Target, a CsbD family protein from Chloroflexota: MQRDGLWDQIAGKWKQIRGDIRTKWGQITDDDFEQIAGQRDKLAGKIQERYGVAREEAERQIDEWADELKRRV

Starting binder, a nanobody (VHH): QVQLQESGGGLVQAGGSLRLSCAASERTFSTYPMGWFRQGPGKEREFAAAITPSGRYTYYADSVKGRFTISRDNDKNTVYLQMNSLKPDDTAVYYCAARKSTNFINYNRPENYDYWGQGTQVTVSS

Backbone model:
Amino acid sequence: MQRDGLWDQIAGKWKQIRGDIRTKWGQITDDDFEQIAGQRDKLAGKIQERYGVAREEAERQIDEWADELKRRV
Amino acid sequence: QVQLQESGGGLVQAGGSLRLSCAASERTFSTYPMGWFRQGPGKEREFAAAITPSGRYTYYADSVKGRFTISRDNDKNTVYLQMNSLKPDDTAVYYCAARKSTNFINYNRPENYDYWGQGTQVTVSS
């Protein structure tokens, strides 16, 4: 899928975007960041866990963040 | 600094429609989650609708769901609120708001919005 190409770039830069994640979702801890390790499904799960939102809402948060990164990159 | 200006308010009979607009500064509009809030006589400011930066996802208070539609045109730096089937209880000052936070969790809480317009009066007569 063509949108998977953007996530591959994110995963490849995972350590470099720690600050962006911390700014976007302040409740994501450094330990959470390491556990996610660039995996979209784990990011969604941590957003659900930390913010108490349904999985679909966590996916929407990630979609919007990915769109922001696409505009910057 | 985002500047927001609402327009389109006025007097309308119950059952009628109005379309509110909120013009924003061009520079940063597409990065902000946007919301509409309203404050009726003797009431606290309450959430009406919100929209994500891309415009892809929308949210509504139960009291307006099915009657109001929020949308945005990022090329025109404008967010809209189409209000249909208006009721006297919809009488309020309507505020456009923008949120500088990079996420939109708790999009229905006014304290999470950083920039506000001056408001536009909507009066729905019986």

The site is largely helical. Binder CDR2 faces an acidic stretch of the target (Glu57, Asp63, Glu64, Asp67), while CDR3 reaches target Thr23, Lys24, Trp25, Tyr51 and Gln61. Numbering is sequential along each chain, not by an antibody scheme.

All structures and outcomes here are computed, not measured. Each mutant is built on and compared with the reference, the best design so far.

## R56K

Binder Arg56, in CDR2, forms a salt bridge with target Asp67. The predicted call on R56K is better, and the mutant becomes the reference. Lys56 keeps the bridge and also reaches target Asp63, a pairing that plausibly helps in this setting.

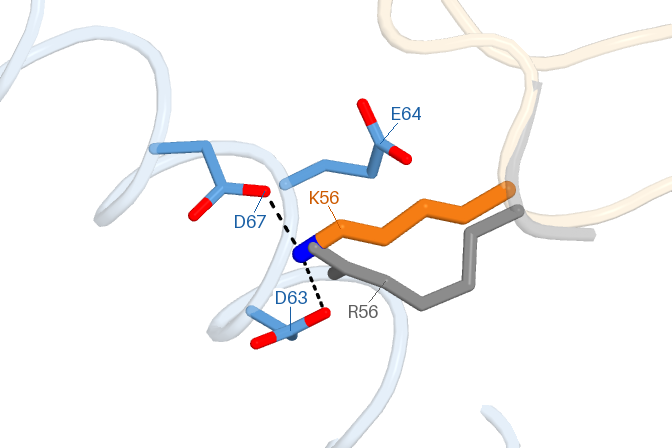
R56K near target Asp63, Glu64 and Asp67, with the old side chain gray, the new one orange and target residues blue. Throughout, dashed lines are the polar contacts of just the one model drawn; some don't hold up in repeat predictions, and the text doesn't count them.

## N103T

Binder Asn103, in CDR3, hydrogen-bonds to the target Lys24 backbone and rests against Lys24 and Trp25. Relative to the reference, N103T weakens the predicted association. Thr103 only grazes the target. Binder Phe104 trades contacts with target Gln61 and Glu64 for Trp25, Tyr51 and Val53, apparently without making up the loss.

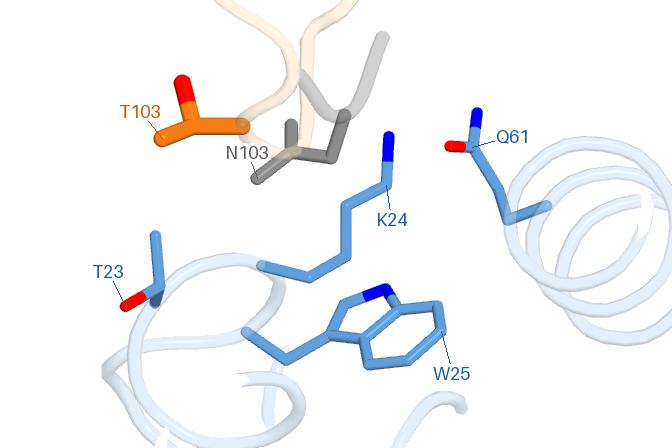
N103T with target Thr23, Lys24, Trp25 and Gln61.

## K100L

Binder Lys100, in CDR3, has no lasting target contact. Applied to the reference, K100L is predicted to disfavor binding. Leu100 makes no steady contact either, but binder Asn103 loses target Trp25 and binder Phe104 loses target Glu64, suggesting an indirect effect on the loop.

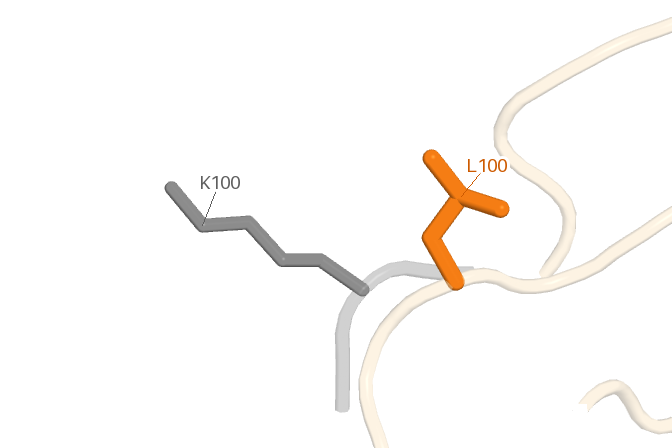
K100L, with no target residue close enough to draw.

## K56R + S101P + N106R

Binder Lys56 bridges target Asp63 and Asp67, while Ser101 and Asn106 in CDR3 lack steady contacts. Next to the reference, K56R + S101P + N106R is predicted to bind worse. Arg56 pairs with target Glu64 and Asp67 but approaches the like-charged Arg3, and Arg106 hydrogen-bonds to the target Tyr51 backbone. The pose shifts, and binder Asn103 and Phe104 lose hydrogen bonds. No one substitution can be blamed.

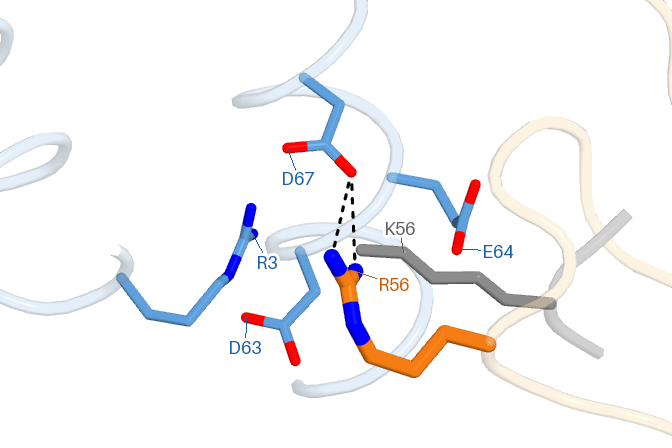
K56R with target Arg3, Asp63, Glu64 and Asp67.

## P53K + Y57I + Y59F

In CDR2, binder Pro53 grazes target Glu64. Binder Tyr57 lies across target Arg60, Asp63 and Glu64, hydrogen-bonding to Asp63, and binder Tyr59 contacts and hydrogen-bonds to target Glu57. With P53K + Y57I + Y59F, predicted affinity falls sharply, and no reliable pose emerges. Losing both tyrosine hydroxyls is a possible cause.

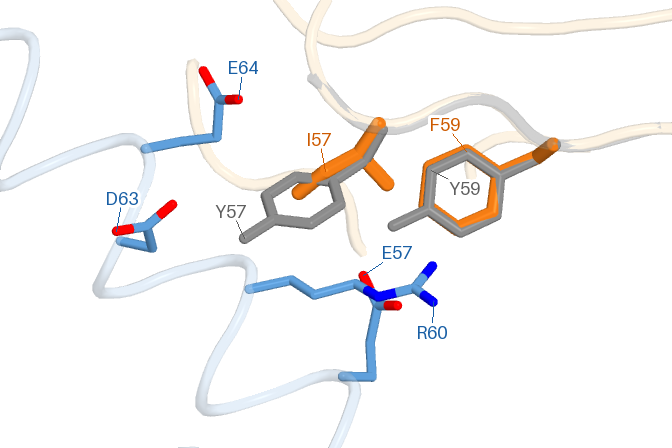
Y57I and Y59F laid onto the reference pose, with target Glu57, Arg60, Asp63 and Glu64.

## Y57N

This substitution changes only binder Tyr57, which covers target Arg60, Asp63 and Glu64. Where Y57N is made, predicted affinity drops steeply, and the binder cannot be placed with confidence. Asparagine can hydrogen-bond, but probably lacks the reach and flat surface of the ring.

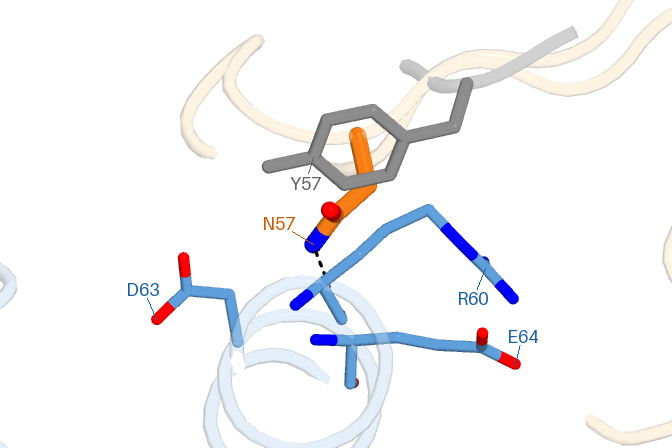
Y57N with target Arg60, Asp63 and Glu64.

## Y59E + N103S + I105T

Binder Tyr59 engages target Glu57, binder Asn103 meets target Lys24 and Trp25, and binder Ile105 sits against target Tyr51 and Gln61. The predicted call on Y59E + N103S + I105T is far worse, with no dependable pose. All three side chains shrink and Glu59 would face another acid, but these effects cannot be separated.

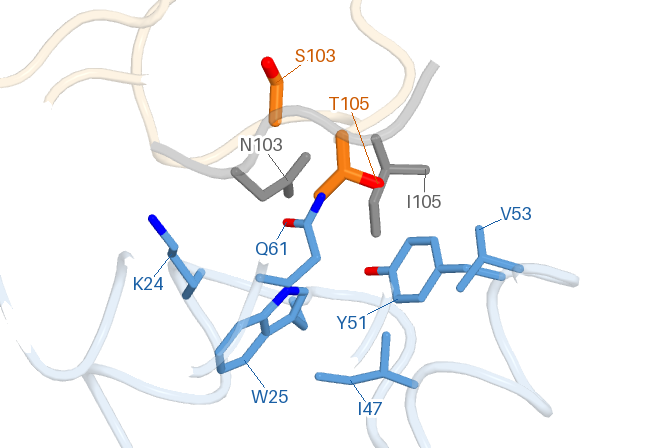
I105T and N103S laid onto the reference pose, with target Lys24, Trp25, Ile47, Tyr51, Val53 and Gln61.

## Y59T

Binder Tyr59, the hydrogen-bond partner of target Glu57, changes alone. Relative to the reference, Y59T greatly weakens the predicted association and leaves the pose uncertain. Threonine keeps a hydroxyl but is likely too short to span the gap.

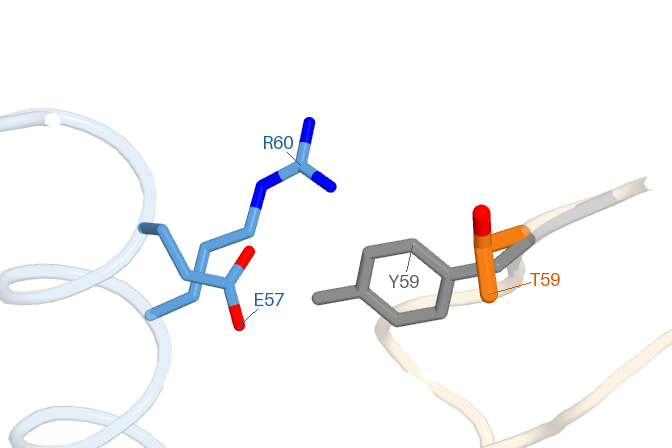
Y59T laid onto the reference pose, with target Glu57 and Arg60.

## F104R

Binder Phe104, in CDR3, lies against target Arg60, Gln61 and Glu64, and its backbone hydrogen-bonds to Gln61. Applied to the reference, F104R is predicted to strongly disfavor binding, and no credible pose results. Despite the nearby acids, a flexible cation seems a poor replacement for the nonpolar ring.

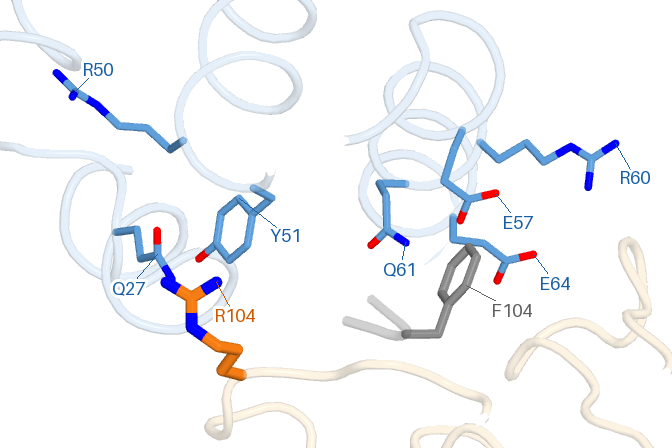
F104R laid onto the reference pose, with target residues including Tyr51, Arg60, Gln61 and Glu64.

## T31R + K56R + S101P

Binder Thr31 (CDR1) and Ser101 have no steady contacts, while Lys56 bridges target Asp63 and Asp67. Next to the reference, T31R + K56R + S101P is predicted to bind worse. Arg31 gains a salt bridge to target Glu68, Arg56 again nears target Arg3, and Pro101 skims target Lys24. This mutant and the earlier one containing K56R + S101P both fall short, which casts suspicion on that pair.

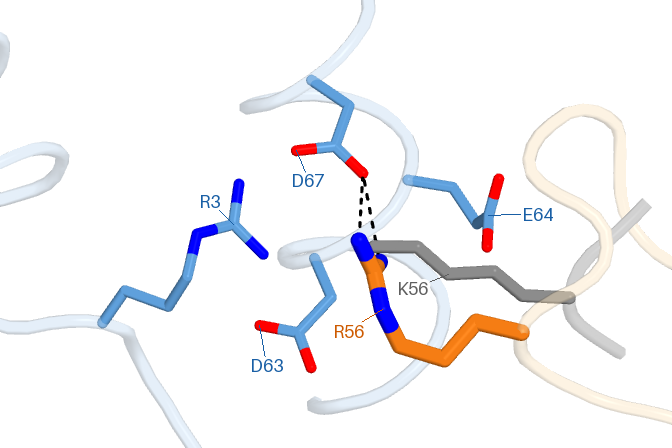
K56R with target Arg3, Asp63, Glu64 and Asp67.

## Y57E + Y59E + F104D

Binder Tyr57, Tyr59 and Phe104 together cover the target helix from Glu57 to Glu64. With Y57E + Y59E + F104D, predicted affinity falls drastically, and the model finds no trustworthy pose. Lost ring contacts and repulsion from the acidic surface probably both contribute.

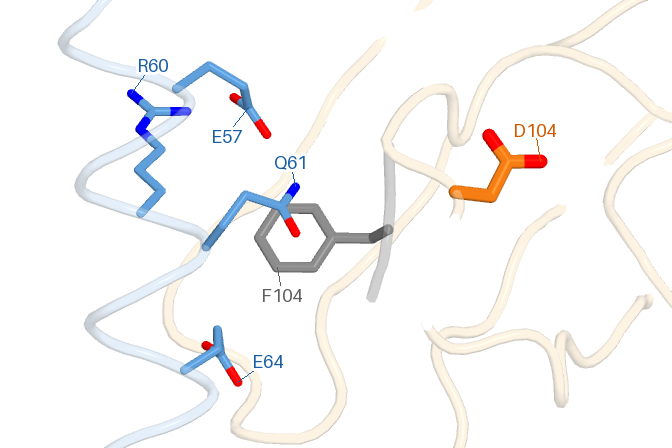
F104D laid onto the reference pose, with target Glu57, Arg60, Gln61 and Glu64.

## T102I + N103T + N106R

Binder Thr102 and Asn103 both touch and hydrogen-bond to target Lys24, Asn103 also meets target Trp25, and binder Asn106 has no steady partner. Where T102I + N103T + N106R is made, predicted affinity climbs, and this mutant becomes the reference.

Ile102 rests on target Thr23, Thr103 makes only glancing contact, and Arg106 hydrogen-bonds to the target Tyr51 backbone. Binder Phe104 gives up target Glu64 and its hydrogen bond to Gln61, gaining Trp25 and a backbone-to-backbone bond with Lys24. Since N103T alone is unfavorable, the new neighbors may support the rearranged loop, though neither can be credited individually.

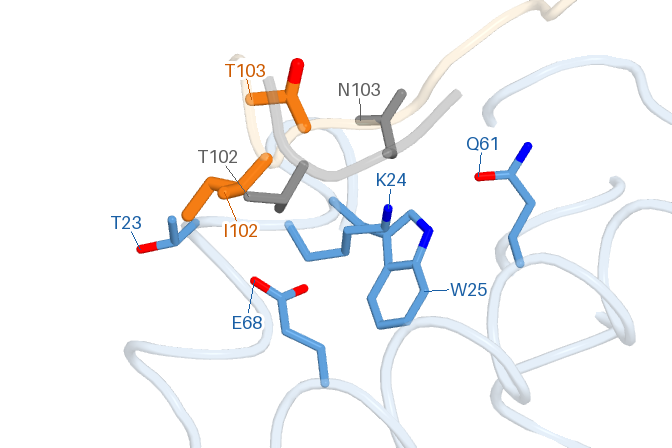
T102I and N103T with target Thr23, Lys24, Trp25, Gln61 and Glu68.

## F104R in the rearranged loop

Binder Phe104 now nestles among target Trp25, Tyr51, Val53 and Gln61. The predicted call on F104R is far worse, with no reliable placement. This largely nonpolar pocket probably accommodates a charge poorly.

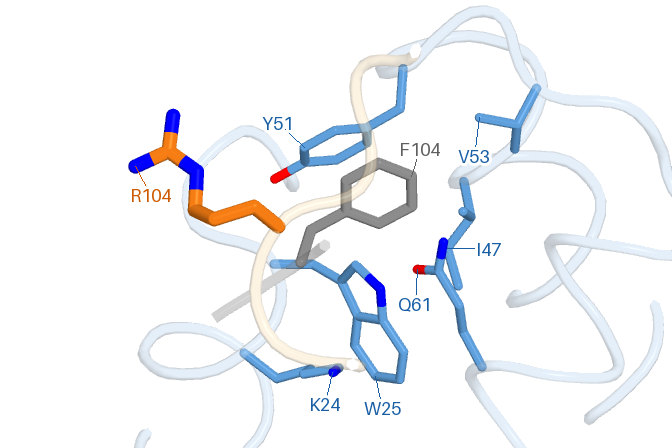
F104R with target Lys24, Trp25, Ile47, Tyr51, Val53 and Gln61.

## P33A

Binder Pro33, in CDR1, has no persistent target contact. Relative to the reference, P33A strengthens the predicted association and is carried forward. Ala33 also stays off the target, but binder Ser101 gains hydrogen bonds to target Lys24 and Glu68, while contacts with target Thr23 and Val53 lapse. Removing the proline may let CDR3 settle differently.

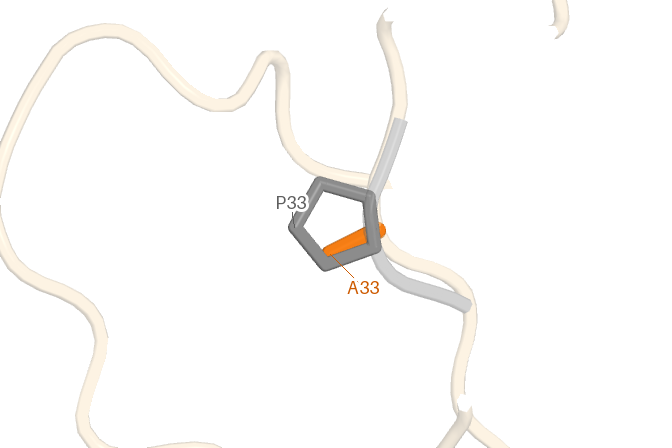
P33A, with no target residue near enough to draw.

## Y57W + T103I + Y107L

Binder Tyr57 covers target Arg60, Asp63 and Glu64, the binder Thr103 backbone now hydrogen-bonds to target Lys24, and binder Tyr107 brushes target Glu57 and Gln61. Applied to the reference, Y57W + T103I + Y107L is predicted to strongly disfavor binding, and the pose is unresolved. Tryptophan is bulkier and lacks the hydroxyl, but either CDR3 substitution could also be responsible.

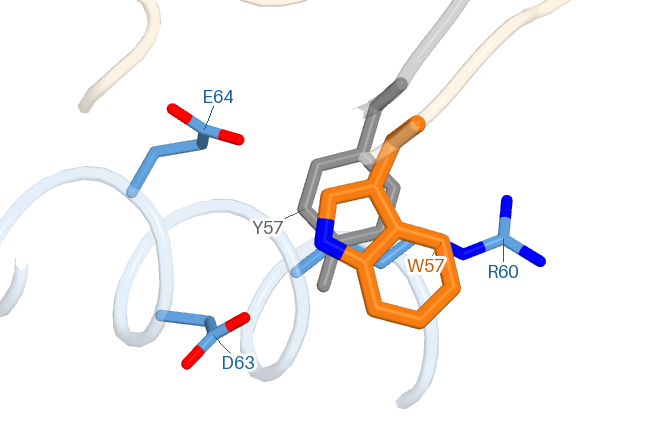
Y57W with target Arg60, Asp63 and Glu64.

## K56R

Binder Lys56 still bridges target Asp63 and Asp67. Next to the reference, K56R is predicted to bind about equally well, so lysine stays. Arg56 keeps Asp67, loses Asp63 and nears target Arg3. The earlier advantage of lysine thus seems to depend on context, and these contacts do not explain the tie.

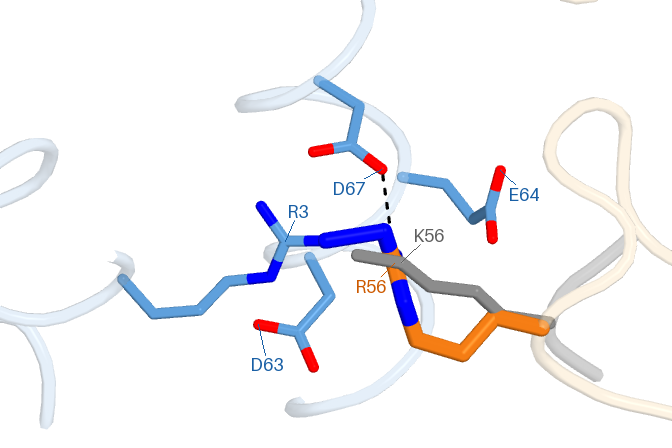
K56R with target Arg3, Asp63, Glu64 and Asp67.

## F104Y

Binder Phe104 contacts target Trp25, Tyr51 and Gln61, with its backbone bonded to that of Lys24. With F104Y, predicted affinity falls sharply, and no convincing pose remains. Only a hydroxyl is added, suggesting that the pocket has little room or tolerance for a polar tip.

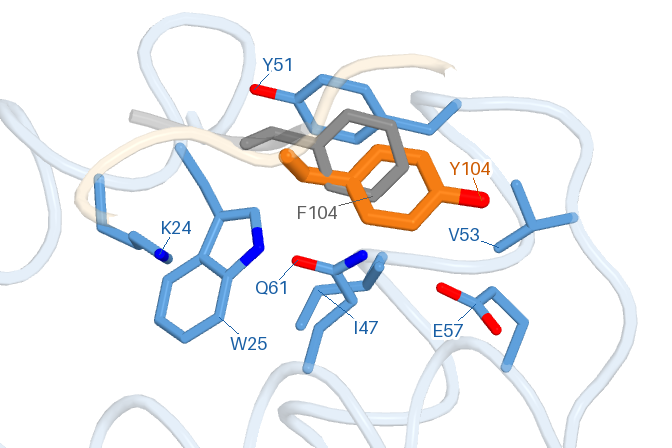
F104Y laid onto the reference pose, with target residues including Trp25, Ile47, Tyr51, Val53 and Gln61.

## Y57Q + Y59F + I105P

Binder Tyr57 and Tyr59 flank target Arg60 and hydrogen-bond to target Asp63 and Glu57, respectively. The binder Ile105 backbone bonds to target Gln61. Where Y57Q + Y59F + I105P is made, predicted affinity plunges and placement is uncertain. Both hydroxyls go, and proline cannot donate a backbone hydrogen bond, so several causes are possible.

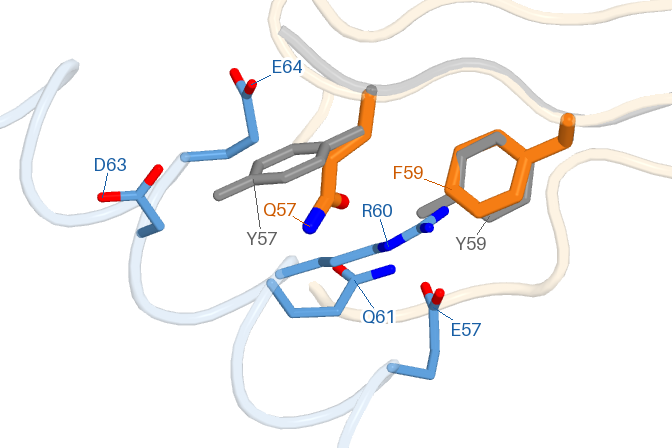
Y57Q and Y59F laid onto the reference pose, with target Glu57, Arg60, Gln61, Asp63 and Glu64.

## I105Y

Binder Ile105 engages target Gln61 through its backbone. The predicted call on I105Y is far worse, without a dependable pose. Tyrosine could keep that bond, so the contacts offer no explanation, although its bulk may disturb the loop.

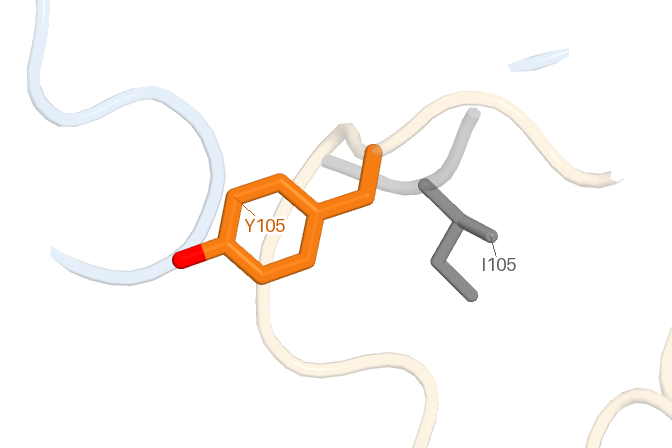
I105Y laid onto the reference pose, with no target residue close enough to draw.

## The best design and what the target favors

The best design carries P33A + R56K + T102I + N103T + N106R. It is predicted to bind far better than the start, with moderate confidence in the modelled interface.

Its sequence: QVQLQESGGGLVQAGGSLRLSCAASERTFSTYAMGWFRQGPGKEREFAAAITPSGKYTYYADSVKGRFTISRDNDKNTVYLQMNSLKPDDTAVYYCAARKSITFIRYNRPENYDYWGQGTQVTVSS

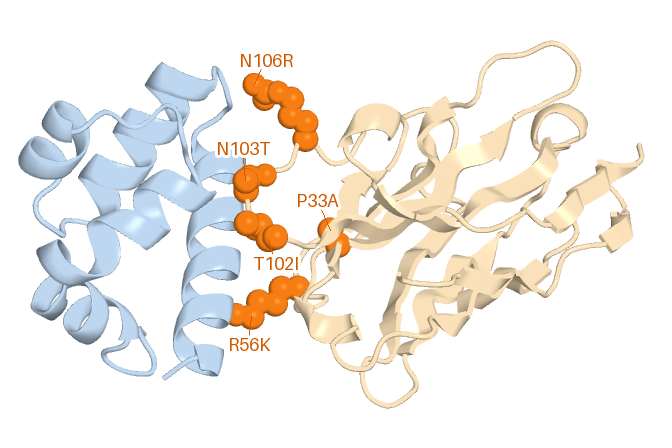
The final complex, with the target pale blue, the binder pale orange and side chains that differ from the start as orange spheres.

Along the acidic helix, the predictions favor binder Tyr57 and Tyr59, whose rings lie against the target and whose hydroxyls can reach target Asp63 and Glu57. Binder Thr52 and Ser54 hydrogen-bond to target Glu64. A positive side chain at binder position 56 meets target Asp67, with lysine matching or beating arginine.

In CDR3, the predictions favor phenylalanine at 104, against target Trp25, Tyr51 and Gln61, and isoleucine beside it at 105. Backbone hydrogen bonds to target Lys24 and Gln61 anchor the loop, joined by binder Ser101 bonding to target Lys24 and Glu68. Binder Ile102, Thr103 and Arg106 are supported only as a set. Away from the contacts, binder Ala33 and Lys100 are preferred, probably for their effect on loop shape.

The predictions argue against shortening either CDR2 tyrosine, placing acids opposite the acidic helix, adding a charge or hydroxyl at binder position 104, or putting tyrosine at 105.